Mutating a minibinder against a UspA stress protein

The target, a UspA stress protein from Alphaproteobacteria: MYHRILVALSLEHGISERALETARALAAEGASIRAVHVIEPPNPAVRAYLDADLVAKARADAEARLRARVADAPGVEPVLLSGHSSRALTEYATDMGIDLIIVGSHRPGLSDYFLGTTAARVVRHAPCTVMVLR

The starting binder, 64 residues long: MKIEVKIVPGHYYDDKGKKVPGYNVIVNISADGKEIAEVVQKAATKEVAEEVKKALEELFKKKQ

The predicted pose of the binder on its target:
């Protein structure tokens, strides 16, 4: 069983319920479960058109959506990170002593052909056990 | 539900980002002929990988 579980969530897909159920099934007594979303930086070509107010609003919206996604999941802590998705997730996992990372495939129904880039990099670089949900 | 566990040689990155040799213990979980999950746990030695394999087999067999 696992004691410190990180669930990587996409706010665009509806698999978060299954990922959270899986986390609870693998959780030890008293385990912590964190639902983590990563906001990736805009590419340089787009950055020139953004002001600070729009960036702040986008972050606040993402945080609100993350909190709403876990509102019915008691004991799950929402965590919003900034940076490159796989790097942010694996560094956070190291820093927080995470012993299980749960990530989803980006291509449902096509997972037999390839793993999404973020999930593949998390598997390669994570400091702990990784579960990839298809 | 079908559970398959294997050990393959591999590498992982330590807490400083350095690539070190090791083993991957891989659990493939299938239902209705379709893969639904893959679990990867890293081990530094083959002896540890074998113990991890036994533990993961027992863990996921209990969840069937």
């Amino acid at each position: 069983m696992y004691h410190r579980i990180l669930v990587a969530l996409s706010l665009e897909h509806g698999i978060s319920e299954r990922a959270l159920e899986t986390a609870r099934a693998l959780a030890a007594e008293g385990a912590s479960i964190r639902a983590v979303h990563v906001i990736e930086p805009p590419n340089p070509a787009v950055r020139a058109y953004l002001d600070a107010d729009l960036v702040a609003k986008a972050r606040a919206d993402a945080e609100a959506r993350l909190r709403a996604r876990v509102a019915d999941a008691p004991g799950v802590e929402p965590v919003l990170l900034s940076g490159h998705s796989s790097r942010a997730l694996t560094e956070y996992a190291t820093d927080m002593g995470i012993d299980l990372i749960i990530v989803g495939s980006h291509r449902p129904g096509l997972s037999d052909y390839f793993l999404g880039t973020t999930a593949a990099r998390v598997v390669r670089h994570a400091p702990c056990t990784v579960m990839v949900l298809r | 539900m079908k559970i398959e566990v294997k050990i393959v040689p591999g590498h992982y990155y330590d807490d400083k980002g350095k690539k070190v040799p090791g083993y991957n213990v891989i659990v493939n979980i299938s239902a209705d002929g379709k893969e639904i999950a893959e679990v990867v746990q890293k081990a530094a030695t083959k002896e540890v990988a074998e113990e991890v394999k036994k533990a993961l087999e027992e863990l996921f067999k209990k969840k069937q």

The target site spans a strand (T129 to L133), helical residues (R18, A25, L26, T94, V123 to H125) and loop residues (M1, Y2, A126 to C128, R134). All structures and outcomes here are computed, not measured. Each mutant is made from the best design so far, initially the starting binder, which has no reliably predicted placement on the target.

Q: Does K34R cost any binding?

A: No, predicted binding holds about level. This swap on the binder's fourth strand keeps the positive charge, and the placement remains uncertain. It is not kept.

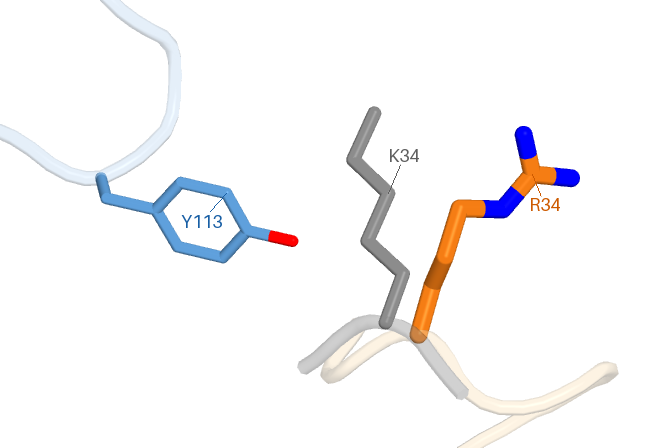
K34R near target Y113, with the old side chain gray, the new one orange and target residues blue. In every panel, a dashed line is a polar contact in that particular model; the text follows the consensus of the predictions, so the two can differ.

Q: How does a mutant with E35Q, E38G and F60H compare with the best design so far?

A: It probably underperforms. The binder's fourth strand loses negative charge and its helix loses a hydrophobic ring, but neither design docks convincingly, so contacts cannot explain the decline. The starting binder stays.

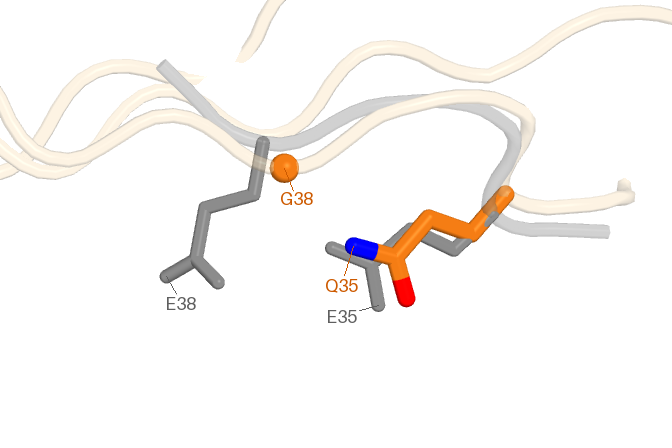
E38G and E35Q, with the old binder laid onto the new pose.

Q: If the binder acquires K19E, which way does binding move?

A: Sharply upward, the prediction says. The binder now takes a definite position, with E19 on its second strand forming a salt bridge to target R124. The likely reason is that lysine would repel this arginine, whereas glutamate attracts it. K19E is carried forward.

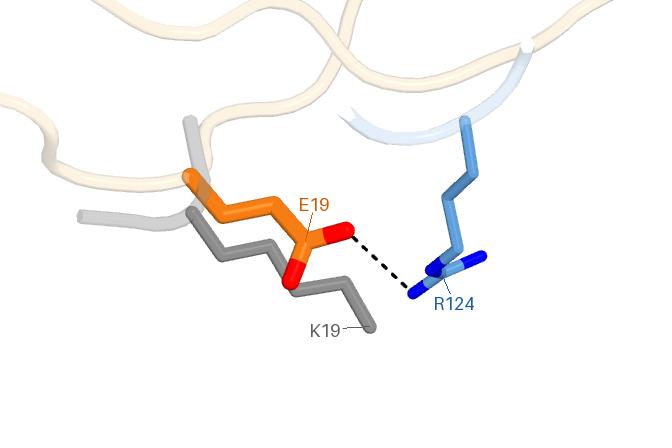
K19E with target R124.

Q: Is any binding lost with I29K, E35G and I36F?

A: Yes, a great deal of predicted binding, along with any reliable placement. Binder I29, on the third strand, had grazed target M131. On the fourth, E35 had a salt bridge to target R134, and the I36 backbone bonded to target R18 and R134. Flexible glycine and bulky phenylalanine may unsettle this strand, though no mutation can be singled out. All are dropped.

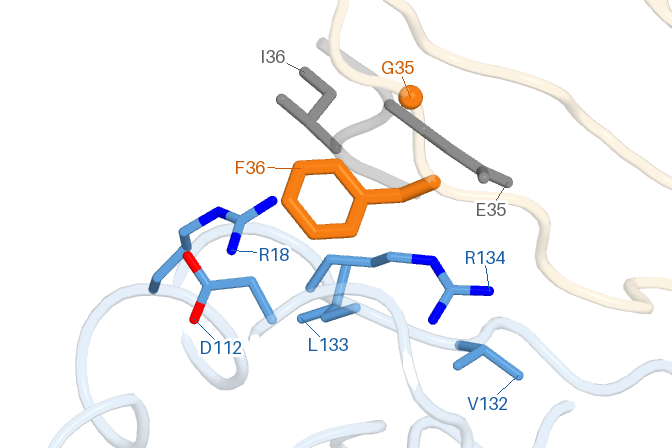
I36F and E35G laid onto the earlier pose, with target R18, D112, V132, L133 and R134.

Q: How does E38T measure up against the best design so far?

A: It probably outperforms it. This fourth-strand position gives up a salt bridge to target R134 but keeps its backbone hydrogen bond with target V132. Binder A37 now rests against target M131, while binder E35 stops packing on R134. Threonine favors strand geometry, which may outweigh the lost charge pair. E38T is kept.

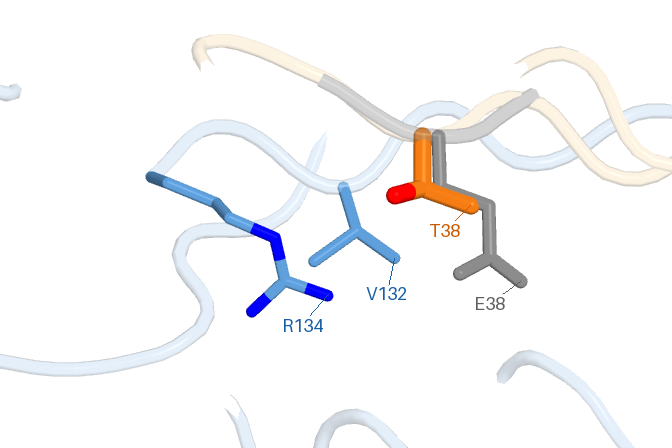
E38T with target V132 and R134.

Q: Suppose the binder takes on N24K, E35L and Q41E. Where does binding go?

A: Downward, most likely. Leucine at binder position 35 lies against target R134 but cannot form the salt bridge, a plausible cause. Binder E41, on the same strand, packs and hydrogen-bonds with target T129 as glutamine did, and third-strand position 24 stays off the target. None is kept.

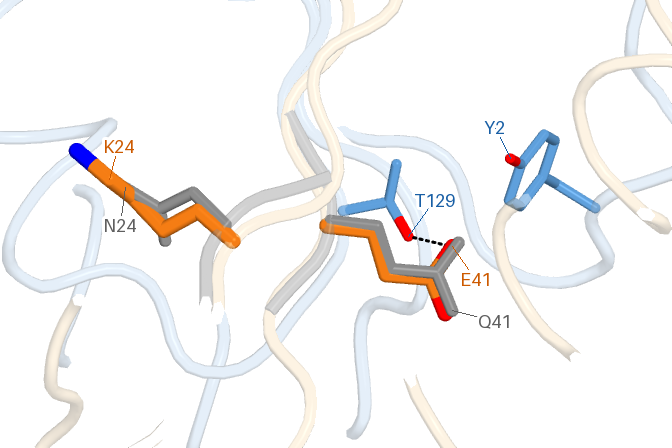
Q41E and N24K with target Y2 and T129.

Q: Do K2E, Y13I and K63L cost any binding?

A: No, the mutant is predicted to gain. L63 in the binder's helix packs against target L26, a hydrophobic pairing that lysine did not provide. On the binder's first strand, I13 loses tyrosine's hydrogen bond to target H125 but still leans on it, H11 gains packing on target R124, and position 2 remains out of contact. The leucine may drive the gain, but is not tested alone. All three go forward.

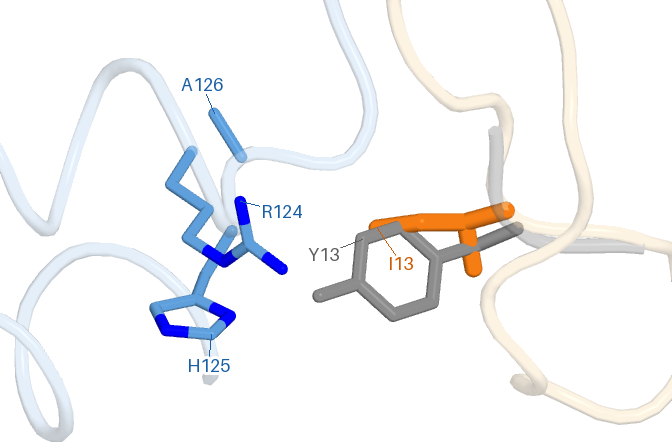
Y13I with target R124, H125 and A126.

Q: How do P9R, Y23F and K42G fare against the best design so far?

A: They probably fall short. Binder K42, on the fourth strand, had hydrogen-bonded to the backbone of target V123, R124 and A126, and glycine has no side chain to do so. Binder I13 gains packing on A126, while H11 loses it on R124. Positions 9 and 23, on the first and third strands, make no lasting contact, so suspicion falls on K42G. The set is discarded.

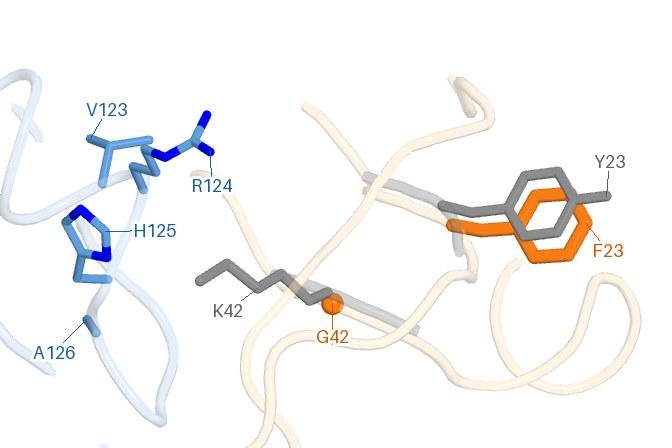
K42G and Y23F with target V123, R124, H125 and A126.

Q: With E19L, A37E and L59D, which direction does binding take?

A: Steeply downward in the prediction, with no dependable placement left. Leucine cannot replace binder E19's salt bridge to target R124. The other mutations put charges where binder A37 packed on target M131 and the helix's L59 packed on target M1 and Y2. Any of these could be responsible, and none is kept.

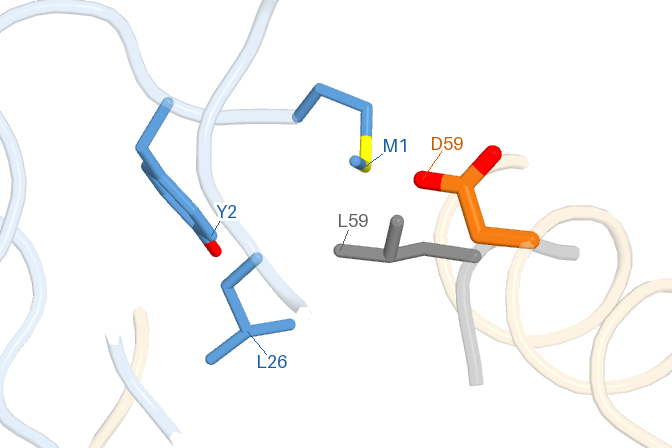
L59D laid onto the earlier pose, with target M1, Y2 and L26.

Q: Is there a binding cost to H11F, I13R and V40E?

A: Yes, predicted binding drops. Binder F11 loses histidine's hydrogen bond to the target R124 backbone, and it and R13 only brush R124 and H125. Binder E40, on the fourth strand, keeps its backbone bond with target V130 but sets a charge against hydrophobic target V123, probably a poor match. Binder L59 gains contact with target L26, while T38 loses a hydrogen bond it had acquired to target R134. The mutant is set aside.

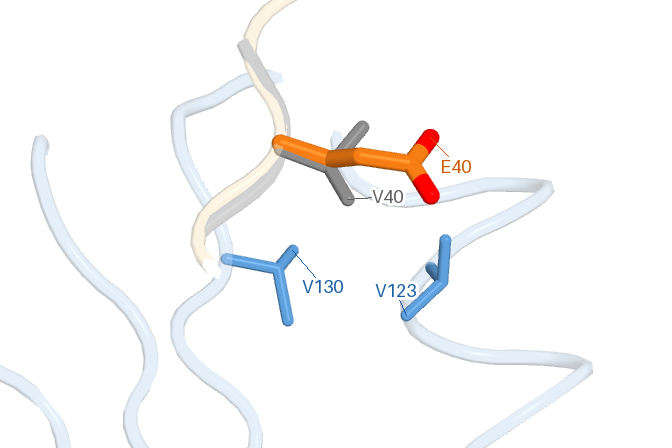
V40E with target V123 and V130.

Q: How does the combination of T38E, K42R and L59F compare?

A: It probably underperforms the best design so far. Binder E38 regains the salt bridge to target R134, R42 keeps lysine's backbone partners, and F59 reaches target L26 as binder L63 loses that contact. The contacts offer no clear explanation, though the mutant does undo the helpful E38T. It is not kept.

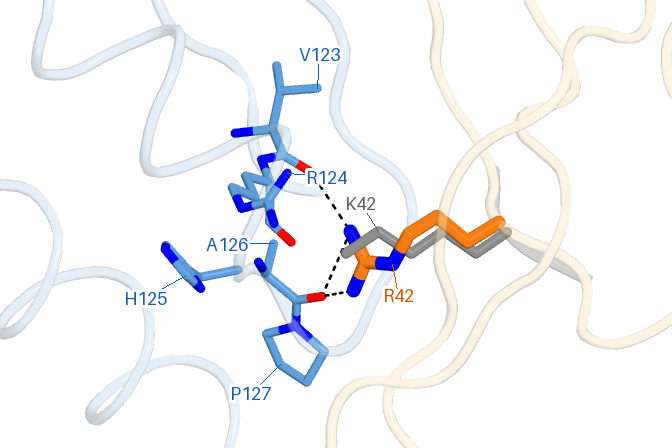
K42R with target V123, R124, H125, A126 and P127.

Q: If K34R is added to the current binder, does binding shift?

A: It probably stays about flat. Neither lysine nor arginine at this fourth-strand position holds a contact with the target, so K34 remains.

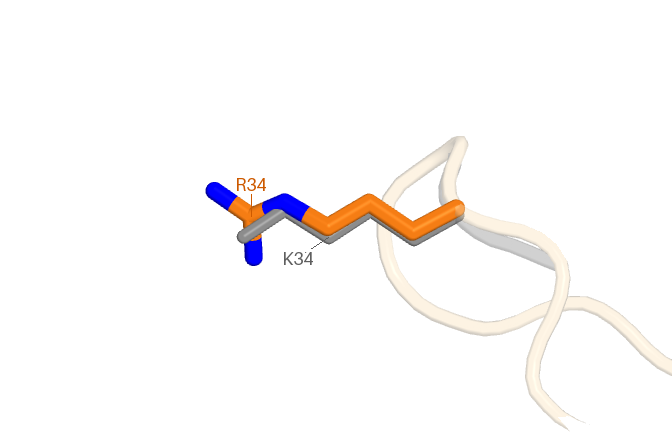
K34R on the binder.

Q: Does G17N sacrifice any binding?

A: No, predicted binding is roughly unchanged. This position on the binder's second strand makes no consistent target contact with either residue. The mutant is not adopted.

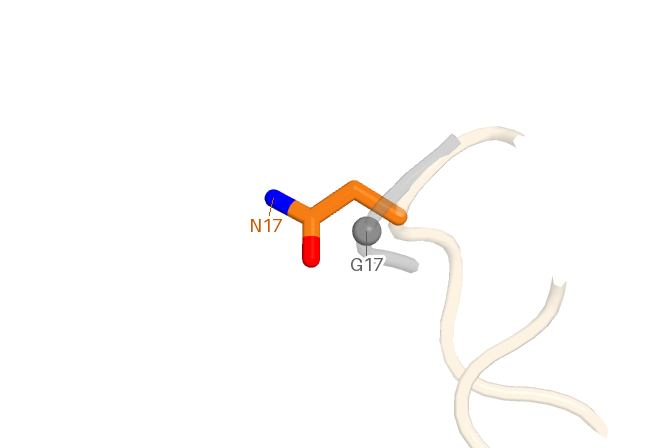
G17N on the binder.

Q: Where do E19D, E35D and L56E stand against the best design so far?

A: Far below it, by prediction. Binder D19 loses the salt bridge to target R124 and only skims H125, suggesting that aspartate is too short. Binder D35 still pairs with target R134, while E56 in the helix loses leucine's light touch on target Y2. Binder Q41, K42 and L59 also shed contacts, so the whole interface seems to loosen. All are dropped.

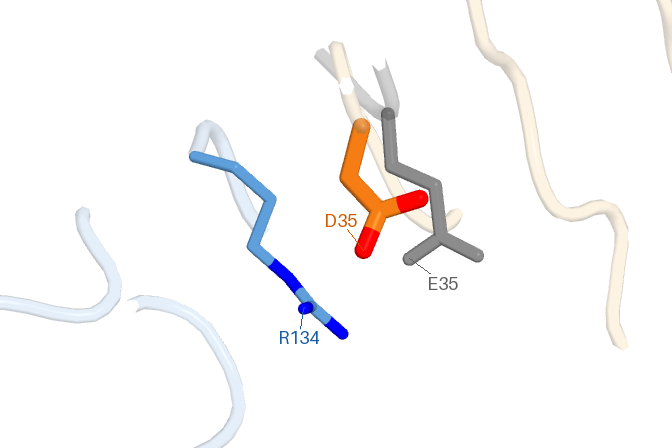
E35D with target R134.

Q: Were the binder to gain E19D, Q41L and L63K, how would binding move?

A: A long way down, most likely, and the placement becomes uncertain. Binder position 19 is again shortened, L41 cannot make glutamine's side-chain hydrogen bond to target T129, and K63 replaces the leucine that packed on target L26. Their shares cannot be separated, and none is kept.

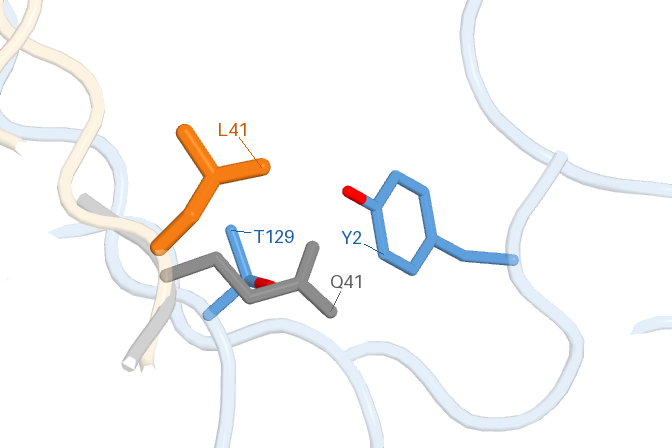
Q41L with target Y2 and T129.

Q: Does K42I cost any binding?

A: Yes, the predicted loss is large. Isoleucine just grazes target V123 and loses the hydrogen bonds to the backbone of V123, R124 and A126. Binder I13 also replaces H11 in packing on R124. Lysine's charged tip probably caps the exposed carbonyls at the end of this target helix, which a hydrocarbon cannot do. K42 stays.

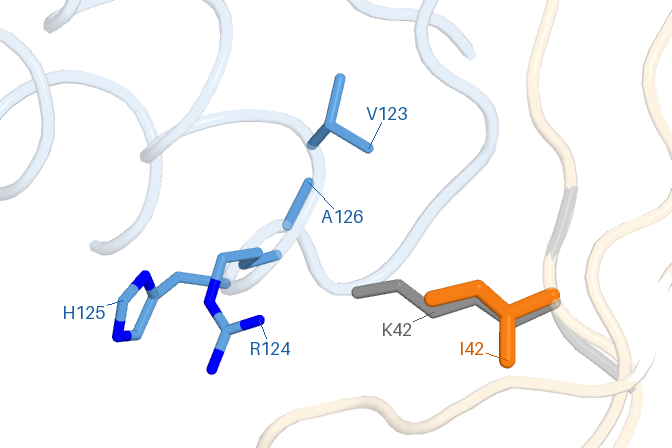
K42I with target V123, R124, H125 and A126.

Q: How does a mutant with H11N, G17N and A44P compare?

A: It probably outperforms the best design so far. Binder N11 keeps the hydrogen bond to the target R124 backbone without histidine's packing, and N17 lightly touches target T94. Binder P44 stays off the target but might stiffen its loop. G17N alone made little difference, and the contacts do not account for the gain. All three are kept.

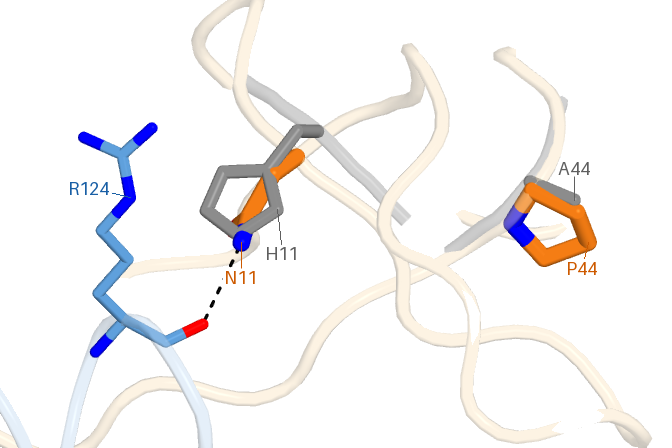
H11N and A44P with target R124.

That mutant is the best overall, confidently placed and predicted to bind far better than the start. It carries K2E, H11N, Y13I, G17N, K19E, E38T, A44P and K63L.

The final binder: MEIEVKIVPGNYIDDKNKEVPGYNVIVNISADGKEIATVVQKAPTKEVAEEVKKALEELFKKLQ

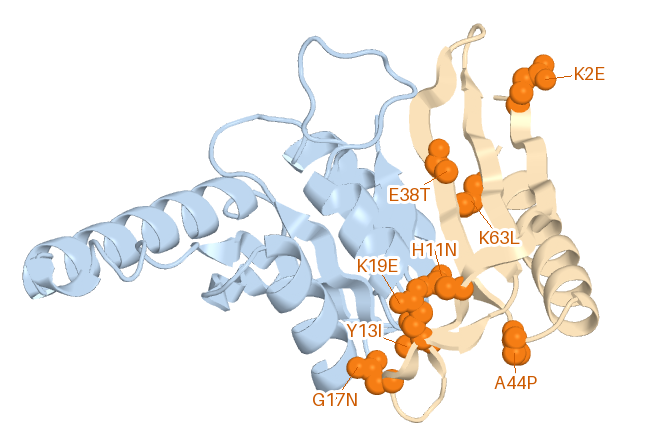
The final complex, target pale blue and binder pale orange, with side chains changed from the start as orange spheres.

Q: What does this target want from a binder?

A: The predictions favor a binder strand that pairs with the target's, through backbone bonds from binder I36, T38 and V40 to target R134, V132 and V130. The best-supported side chains, each isolated by a single mutation, are glutamate at binder position 19 for target R124, lysine at 42 for the backbone around that arginine, and threonine over glutamate at 38.

With less direct evidence, they favor an acid at binder position 35 for target R134, and hydrogen-bonding residues at 11 and 41 for the target R124 backbone and T129. Nonpolar binder residues supply the packing: I13 on target P127, A37 and V39 on M131, V40 on V123, and the helix's L59, F60 and L63 across M1, Y2, L26 and M131.

The predictions argue against removing the polar tip at binder position 42 or reversing the charge at 19. From combined mutations only, they also discourage shortening E19, putting glycine in the pairing strand and placing charges on the nonpolar contacts.